Target, a tetratricopeptide repeat protein from Brachyspira, possibly one domain of a longer chain: CNLGQYEEAIKDYNKTMELDHNESSDVYNNRGIAKYNLGQHEEAIKDYNKAIELNPNESAAYNNRGAAKKKLGQYEDALKDCKNALELCPNDKLFKENIKNIQNQYGLR
Binder, the 83-residue minibinder that serves as the first working design: SEVAELAEEMEELEEELIEDLQDGDEERADRRLGRAFRRLVRRARREADDGDEAEAERRVRRVRFAFEVLSARLGAPLPPEDD

Co-folded model of the target and the binder:
């Protein structure tokens, strides 16, 4: 389900470098990742929202939005996003670990 | 291919990092992430032809993007590029 996630993402990045300004789900997900790594978590969520709107089955966008929400302390919303990612890709070990991590923090509140 | 090889490296790295985190050893995970990032950046530069800085940069950006994907998946910051 997600076993080729890095290869698919790298291929999508290569398409983006061809300066295609199409408003596709992959473009918004990649923009969100860049913003997330810059610490711009609210702006990353806006991009992930658009990625999900354009492709509701993109499990990576849900997981990534969850990670950004976790950074903002929005633990219930983050958990929902990570569970959606896992539902789409049940064999992803990292989605499972992310859910466990959020549940631990949520339980402290 | 180069993309497939990088993807396989990233999948293996992710599994190792998950094991570190399951052990509760965040410092080991951070060290592993940083070492892997710097190693793959250095290899990407070596694979470019001598003096072809544009090819080297394209290869490095590909590695950097792969690590940006991993960083987002982990909820951790991208490690610095040490020269």
């Amino acid at each position: 389900c997600n076993l080729g996630q890095y290869e698919e993402a790298i291929k999508d990045y290569n398409k983006t470098m061809e300066l295609d300004h199409n408003e596709s789900s992959d473009v918004y997900n990649n923009r969100g990742i860049a913003k997330y790594n810059l610490g711009q978590h609210e702006e990353a969520i806006k991009d992930y929202n658009k990625a999900i709107e354009l492709n509701p089955n993109e499990s990576a966008a849900y997981n990534n939005r969850g990670a950004a929400k976790k950074k903002l302390g929005q633990y219930e919303d983050a958990l929902k996003d990570c569970k959606n990612a896992l539902e789409l890709c049940p064999n992803d070990k990292l989605f499972k670990e992310n859910i466990k991590n959020i549940q631990n923090q949520y339980g402290l509140r | 291919s180069e993309v497939a090889e990088l993807a396989e490296e990233m999948e293996e790295l992710e599994e190792e990092l998950i094991e570190d985190l399951q052990d509760g050893d965040e410092e080991r995970a951070d060290r592993r992430l940083g070492r892997a990032f710097r190693r793959l950046v250095r290899r990407a530069r070596r694979e470019a032809d001598d003096g072809d800085e544009a090819e080297a940069e394209r290869r490095v950006r590909r590695v950097r993007f792969a690590f940006e994907v991993l960083s987002a998946r982990l909820g951790a910051p991208l490690p610095p590029e040490d020269d």

Tetratricopeptide repeats are pairs of helices that stack side by side and commonly serve as docking surfaces for other proteins. The site here runs across several target helices and mixes three kinds of surface. There are greasy and aromatic residues (Tyr6, Ala9, Ile10, Tyr13, Ile33, Ala34, Tyr36, Leu94), a scatter of polar asparagines (Asn30, Asn37, Asn63, Asn64, Asn98), and a few charges (Glu7, Asp92, Lys93, Glu97). The binder is a bundle of three helices with a loop-like tail after the third. Every verdict on binding below comes from a computed prediction of the interface, and the structures are models too; nothing has been measured.

The first variant carries two substitutions in helix 3, Arg58Ala and Glu68Met. Together they are predicted to leave the binder a far stronger binder of the target. The starting design has no confident modelled pose, so there are no old contacts to compare. In the new model Met68 lies against the target's Ile33, Ala34 and Asn37, and its backbone hydrogen-bonds to Asn37, while Ala58 makes no steady contact. A greasy side chain probably suits this patch better than a charged one, though the two changes are not separated. Both carry forward.

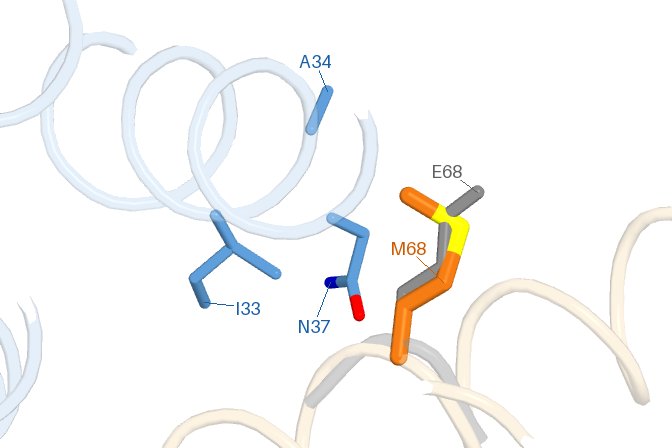
Close-up of Glu68Met with target residues Ile33, Ala34 and Asn37; the old side chain is gray, the new one orange and the target blue. Only one of the repeated predictions is pictured each time, with dashes for its possible hydrogen bonds; the text counts only contacts that most of the models share.

Next is Leu78Ile, in the tail after helix 3. Following it, the modelled complex shows impaired binding. Leu78 only grazes the target's Asn37, whereas Ile78 sits firmly against it, and the binder's Ser71 gains a hydrogen bond to the same asparagine. Against that, the backbone of Arg73 loses its hydrogen bond to Asn63. That loss may outweigh the local gain. The working design keeps Leu78.

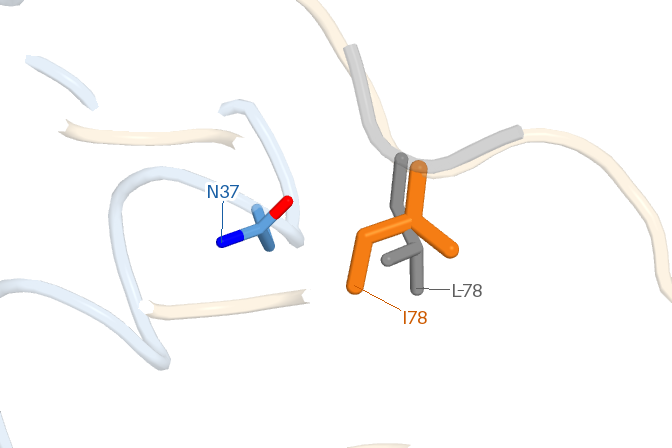
Close-up of Leu78Ile with target residue Asn37.

Phe65Tyr adds a single hydroxyl in helix 3. If the binder is edited this way, it is predicted to bind the target less strongly. Phe65 nestles against the target's Ala9, Tyr13 and Asn30. Tyr65 keeps Ala9 and Tyr13, reaches Ile10, and hydrogen-bonds to Asn30. The contact list looks no poorer, so it does not explain the drop; a cost for placing a polar group in a largely greasy pocket is one possibility. Phe65 stays.

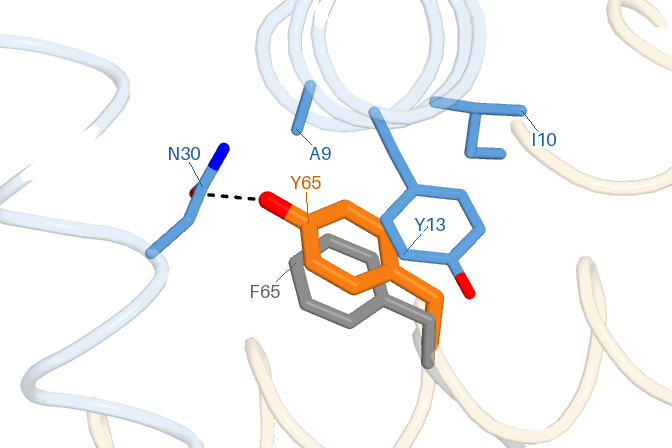
Close-up of Phe65Tyr with target residues Ala9, Ile10, Tyr13 and Asn30.

The following variant puts two large aromatics in the tail, Ala76Phe and Leu78Trp. What the pair does to predicted binding is weaken it, and by a wide margin. Neither newcomer earns much: Phe76 skims the target's Tyr36 and Lys71, and Trp78 touches Asn37 as lightly as Leu78 does. Elsewhere Met68 loses its hold on Ile33 and Ala34, and Arg73 moves from Gln5 to Tyr6. The added bulk probably disturbs the neighboring contacts, but the blame can't be divided between the two. Neither is kept.

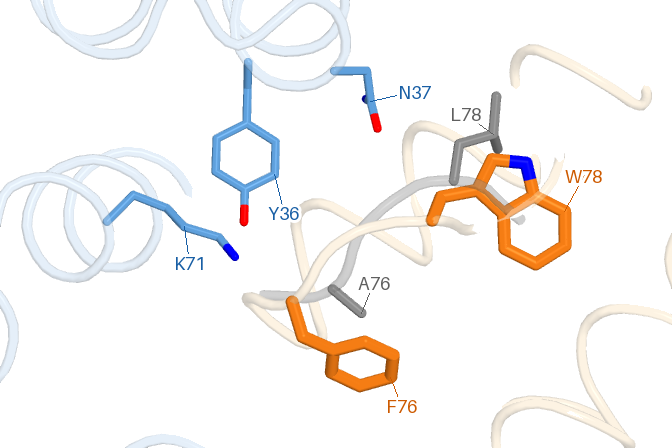
Close-up of Ala76Phe and Leu78Trp with target residues Tyr36, Asn37 and Lys71.

Ala72Asp places a charge in helix 3. Computed for this substitution: much weaker binding to the target. Ala72 is a small side chain resting against the target's Ile33 and Tyr36. With aspartate there, the model no longer settles on a confident pose. The likely reason is that a negative charge is poorly matched to a greasy, aromatic spot. Ala72 remains.

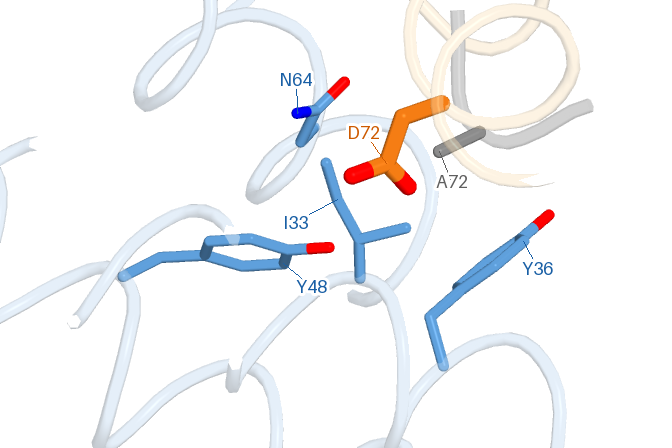
Close-up of Ala72Asp, the variant laid onto the earlier design's pose, with target residues Ile33, Tyr36, Tyr48 and Asn64.

Glu14Leu swaps charge for grease in helix 1. In this model it appears to leave the binder worse at binding the target. Glu14 hydrogen-bonds to the target's Tyr6 and lies along Leu94, although it also sits near Asp92, a like charge. Leu14 escapes that repulsion and still rests on Tyr6, but it gives up the hydrogen bond and the Leu94 contact, and the binder's Arg73 lets go of Gln5. The polar link to Tyr6 seems to be worth more than the relief from Asp92. Glu14 stays in the working design.

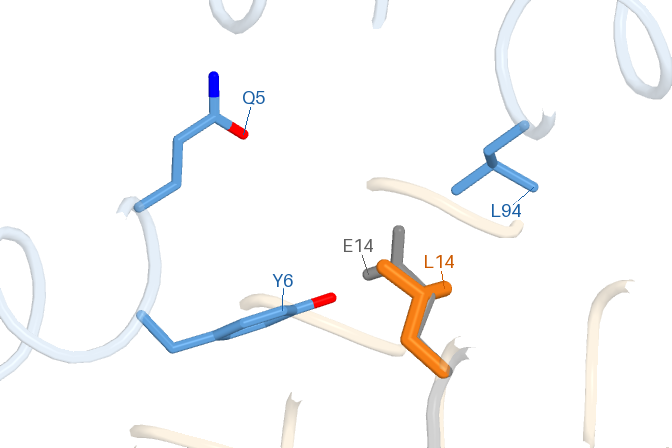
Close-up of Glu14Leu with target residues Gln5, Tyr6 and Leu94.

Leu74Asp falls near the end of helix 3. Swapping it in is predicted to leave the binder a far weaker binder of the target. Leu74 packs against the target's Leu94, one greasy side chain on another. Aspartate cannot replace that contact, and the confident pose disappears, presumably because a charge is out of place against leucine. Leu74 is retained.

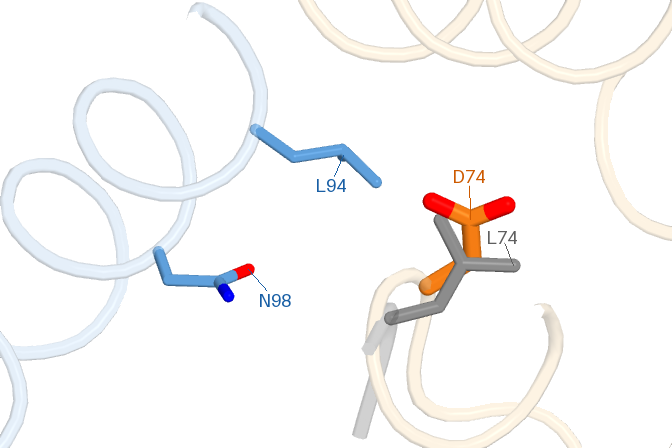
Close-up of Leu74Asp, the variant laid onto the earlier design's pose, with target residues Leu94 and Asn98.

Leu70Phe stays greasy but grows larger. Following this substitution, the binder–target complex shows badly impaired binding in the prediction. Both Leu70 and Phe70 lie against the target's Tyr6, so the local contact survives. The losses are nearby, where Arg73 leaves Gln5 and Leu74 leaves Leu94. The larger ring may be pushing its neighbors out of place. Leu70 is kept.

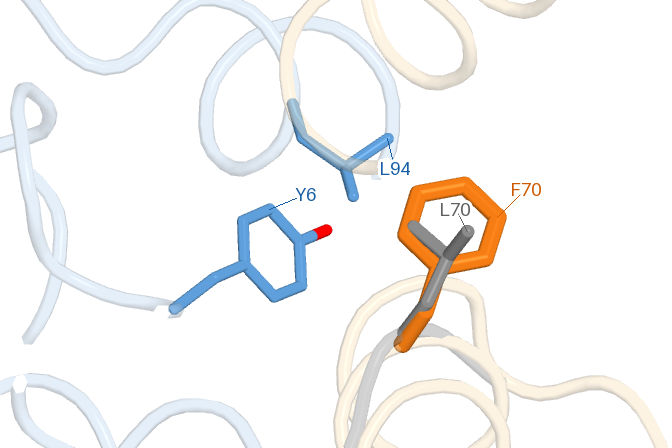
Close-up of Leu70Phe with target residues Tyr6 and Leu94.

Position 72 comes up again with Ala72Pro. If the binder is edited this way, it is predicted to bind the target far less strongly. Pro72 still touches the target's Tyr36 and adds Asn64, but it loses Ile33. Phe65 picks up Ile10 and Ser71 gains a hydrogen bond to Asn37, while the backbone of Arg73 loses Asn63. Proline fits poorly inside a helix, which may explain why these gains do not rescue the design. Ala72 holds its place.

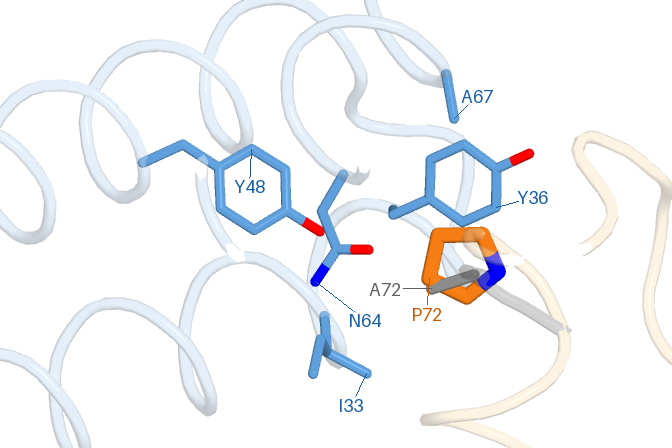
Close-up of Ala72Pro with target residues Ile33, Tyr36, Tyr48, Asn64 and Ala67.

Gly75Ser changes the first loop residue after helix 3. What it does to predicted binding is weaken it sharply. Gly75 contributes only backbone, which hydrogen-bonds to the target's Tyr36. Ser75 loses that bond and merely brushes Tyr36, Ala67, Lys70 and Lys71, and the backbone bond from Arg73 to Asn63 goes as well. Glycine's freedom from a side chain probably helps this turn sit close to the target. The working design is unchanged.

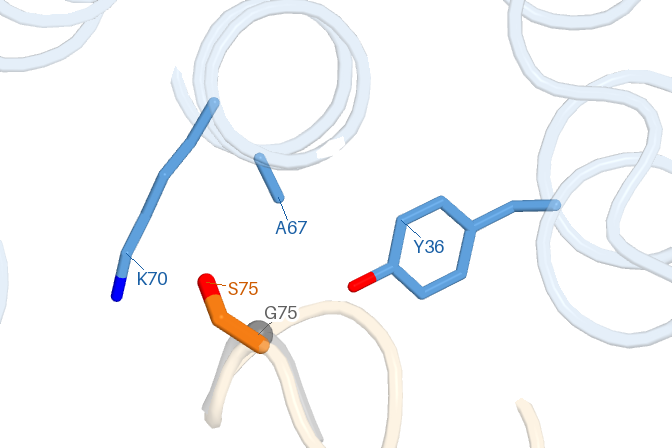
Close-up of Gly75Ser with target residues Tyr36, Ala67 and Lys70.

Met68Ser and Arg73Tyr are tried together in helix 3. Computed for the pair: far weaker binding to the target. Met68 covers Ile33, Ala34 and Asn37. Arg73 does several jobs at once: a salt bridge with the target's Asp92, a hydrogen bond to Gln5, packing on Leu94, and backbone hydrogen bonds to Asn63 and Asn98. In the variant neither position has a confident pose. Tyrosine has no positive charge to offer Asp92 and serine is small and polar, so either could do harm; the pair does not say which matters more. Both original residues stay.

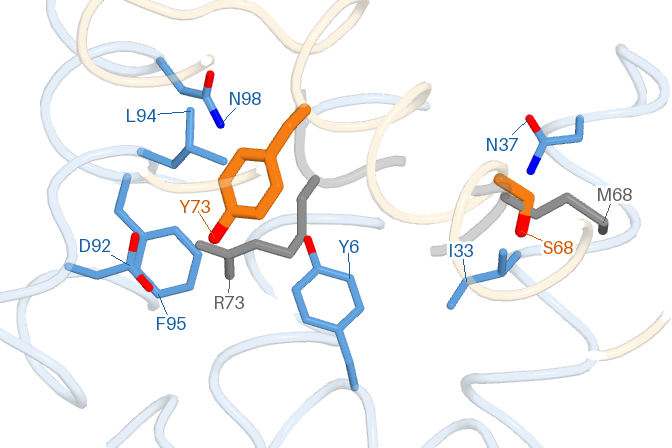
Close-up of Arg73Tyr and Met68Ser, the variant laid onto the earlier design's pose, with target residues Tyr6, Ile33, Asn37, Asp92, Leu94, Phe95 and Asn98.

Arg62Lys, also in helix 3, exchanges one positive charge for another. In this model it appears to leave the binder better at binding the target. Arg62 lies over the target's Ile10 and Asn14, while Lys62 only grazes Asn14. Contact is lost rather than gained, so the contacts do not account for the improvement. Lys62 joins the working design.

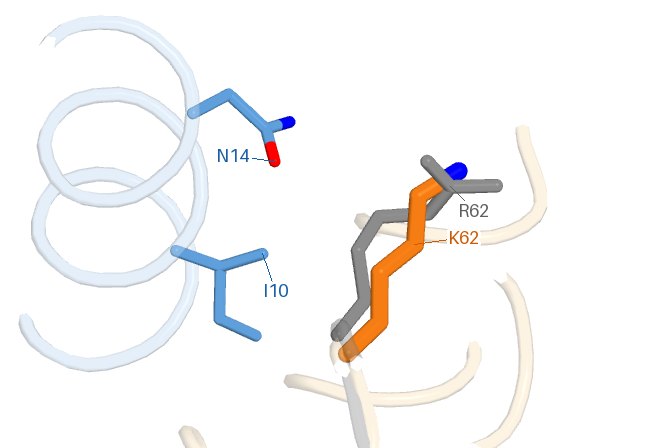
Close-up of Arg62Lys with target residues Ile10 and Asn14.

Glu47Asp shortens an acidic side chain in helix 2. Swapping it in is predicted to leave the binder about as good a binder of the target as before. Neither residue makes steady contact with the target, and the charge is the same, so little change is what one would expect. Glu47 is kept.

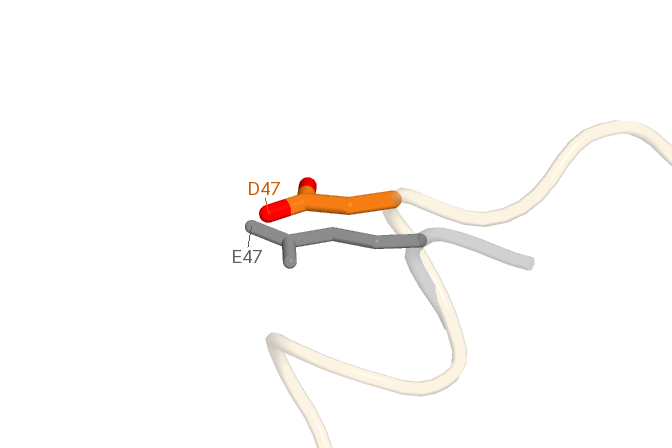
Close-up of Glu47Asp, with no target residue close enough to be drawn.

The next variant combines Met68Ser with Ala72Glu. Following the two, the modelled complex shows severely impaired binding. Met68 and Ala72 both rest on the target's Ile33, with Met68 also covering Ala34 and Asn37 and Ala72 touching Tyr36. Ser68 and Glu72 have no confident placement. Replacing two greasy neighbors with polar or charged groups likely strips this patch of its cover, though the shares of each stay unknown. Neither substitution is carried forward.

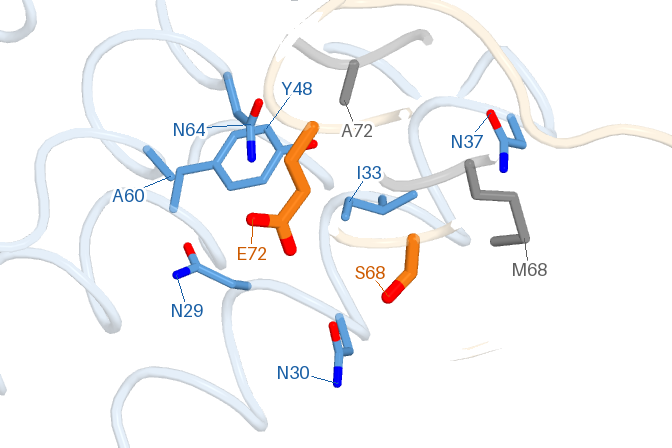
Close-up of Ala72Glu and Met68Ser with target residues Asn29, Asn30, Ile33, Asn37, Tyr48, Ala60 and Asn64.

Gln22Lys adds a positive charge near the end of helix 1. If the binder is edited this way, it is predicted to bind the target about as strongly. Gln22 and Lys22 both lie against the target's Glu97. Opposite charges might be expected to help, yet no salt bridge appears in the model. Gln22 remains.

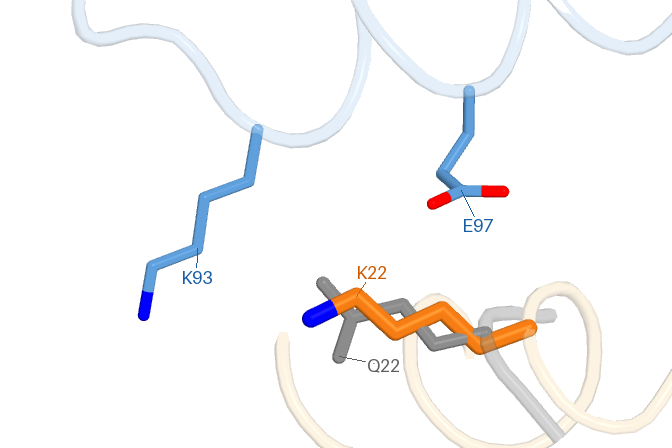
Close-up of Gln22Lys with target residues Lys93 and Glu97.

Glu11Ser in helix 1 is paired with Ala72Ser in helix 3. What the pair does to predicted binding is weaken it. Glu11 packs on the target's Tyr6, whereas Ser11 only grazes Tyr6 and Leu3. Ser72 keeps Ile33 and Tyr36 and even gains a hydrogen bond to Asn64. Further off, Val3 loses Glu7 and the backbone of Ala76 loses its bond to Tyr36. The shorter side chain at 11 may be part of the cause, but the pairing leaves that open. Both originals stay.

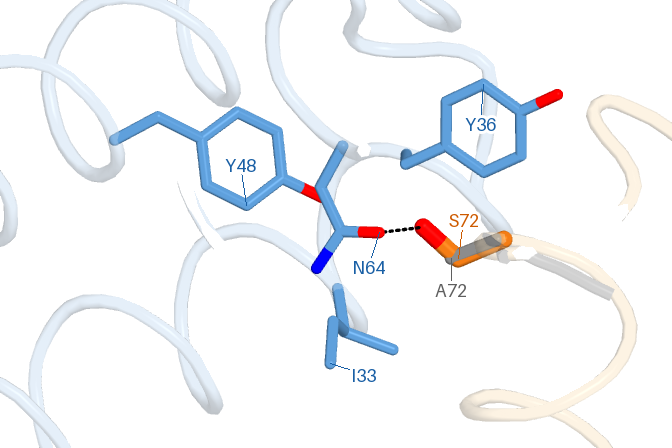
Close-up of Ala72Ser with target residues Ile33, Tyr36, Tyr48 and Asn64.

Leu6Pro and Ala7Tyr sit side by side in helix 1. Computed for the two together: far weaker binding to the target. Leu6 packs on the target's Ile10, and the small Ala7 fits against Tyr6 and Glu7. The variant has no confident pose at either position. Proline tends to break a helix and tyrosine is much larger than alanine, so either could be responsible. The working design keeps Leu6 and Ala7.

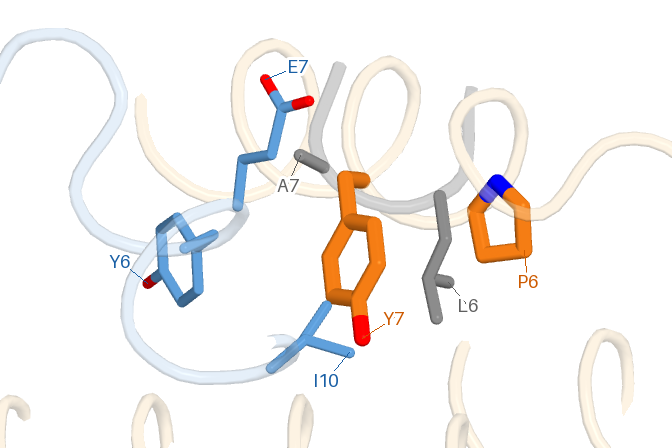
Close-up of Ala7Tyr and Leu6Pro, the variant laid onto the earlier design's pose, with target residues Tyr6, Glu7 and Ile10.

Val41Arg lies in helix 2, away from the target. In this model it appears to leave the binder worse at binding the target. Neither side chain makes steady contact. The one recorded loss is distant, the backbone bond from Ala76 to Tyr36, and how position 41 would affect it is not clear from the contacts. Val41 stays.

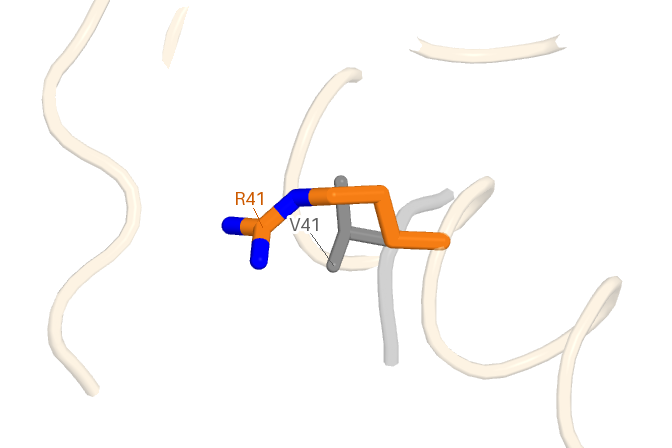
Close-up of Val41Arg, with no target residue close enough to be drawn.

Ser71Thr adds one methyl group in helix 3. Swapping it in is predicted to leave the binder a stronger binder of the target. Ser71 only grazes the target's Tyr36 and Asn37. Thr71 hydrogen-bonds to Asn37, and nearby Val69 now packs on Ala9. The firmer polar contact may help, but it can't be sufficient alone, since Ser71 gains the same bond in the weaker Leu78Ile and Ala72Pro variants. Thr71 is carried forward.

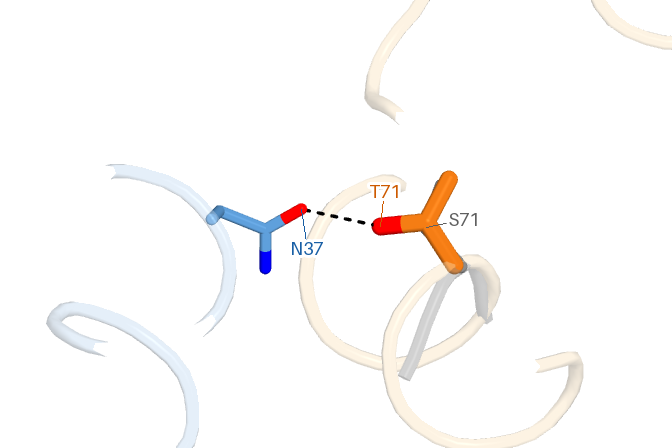
Close-up of Ser71Thr with target residue Asn37.

The best design overall is therefore the start plus Arg58Ala, Arg62Lys, Glu68Met and Ser71Thr, predicted to bind far better than the starting design and with a confident modelled interface: SEVAELAEEMEELEEELIEDLQDGDEERADRRLGRAFRRLVRRARREADDGDEAEAEARVRKVRFAFMVLTARLGAPLPPEDD

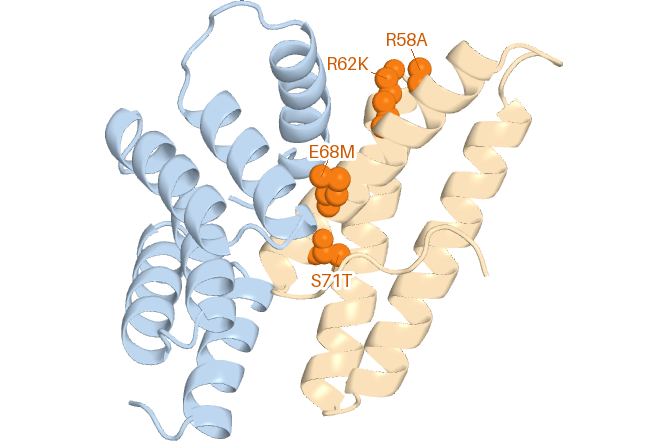
The whole final complex, target pale blue and binder pale orange, with the side chains that differ from the start as orange spheres.

What the predictions favor for this target is a binder that lays helices 1 and 3 on it, with helix 3 and the turn after it drawing the most evidence. Over Ile33, Ala34 and Tyr36, they favor a greasy Met68 beside a small Ala72. Acidic residues and proline at 72 all go with large losses, although the glutamate was tried only alongside Met68Ser, and serine there remains unresolved. Leu70 against Tyr6 and Leu74 against Leu94 look best as leucines: extra size hurts at 70, and a charge hurts at 74. Phe65 is preferred without a hydroxyl.

Polar groups pay where they have a definite partner. Glu14 serves Tyr6 better than leucine does, Thr71 meets Asn37, and Arg73 answers Asp92 while binding several other residues, though its own importance is tested only in a pair. Gly75 should stay free of a side chain so its backbone can reach Tyr36. In helix 1, Leu6, Ala7 and Glu11 make sensible contacts with Ile10, Tyr6 and Glu7, but their individual worth is not isolated.

The things to avoid are charges set against the greasy patches, proline within the contacting helices, and bulky aromatics squeezed in at 70 or in the tail. Contact counting deserves caution as well: Lys62 improves the prediction while touching less, and Ile78 weakens it while touching more.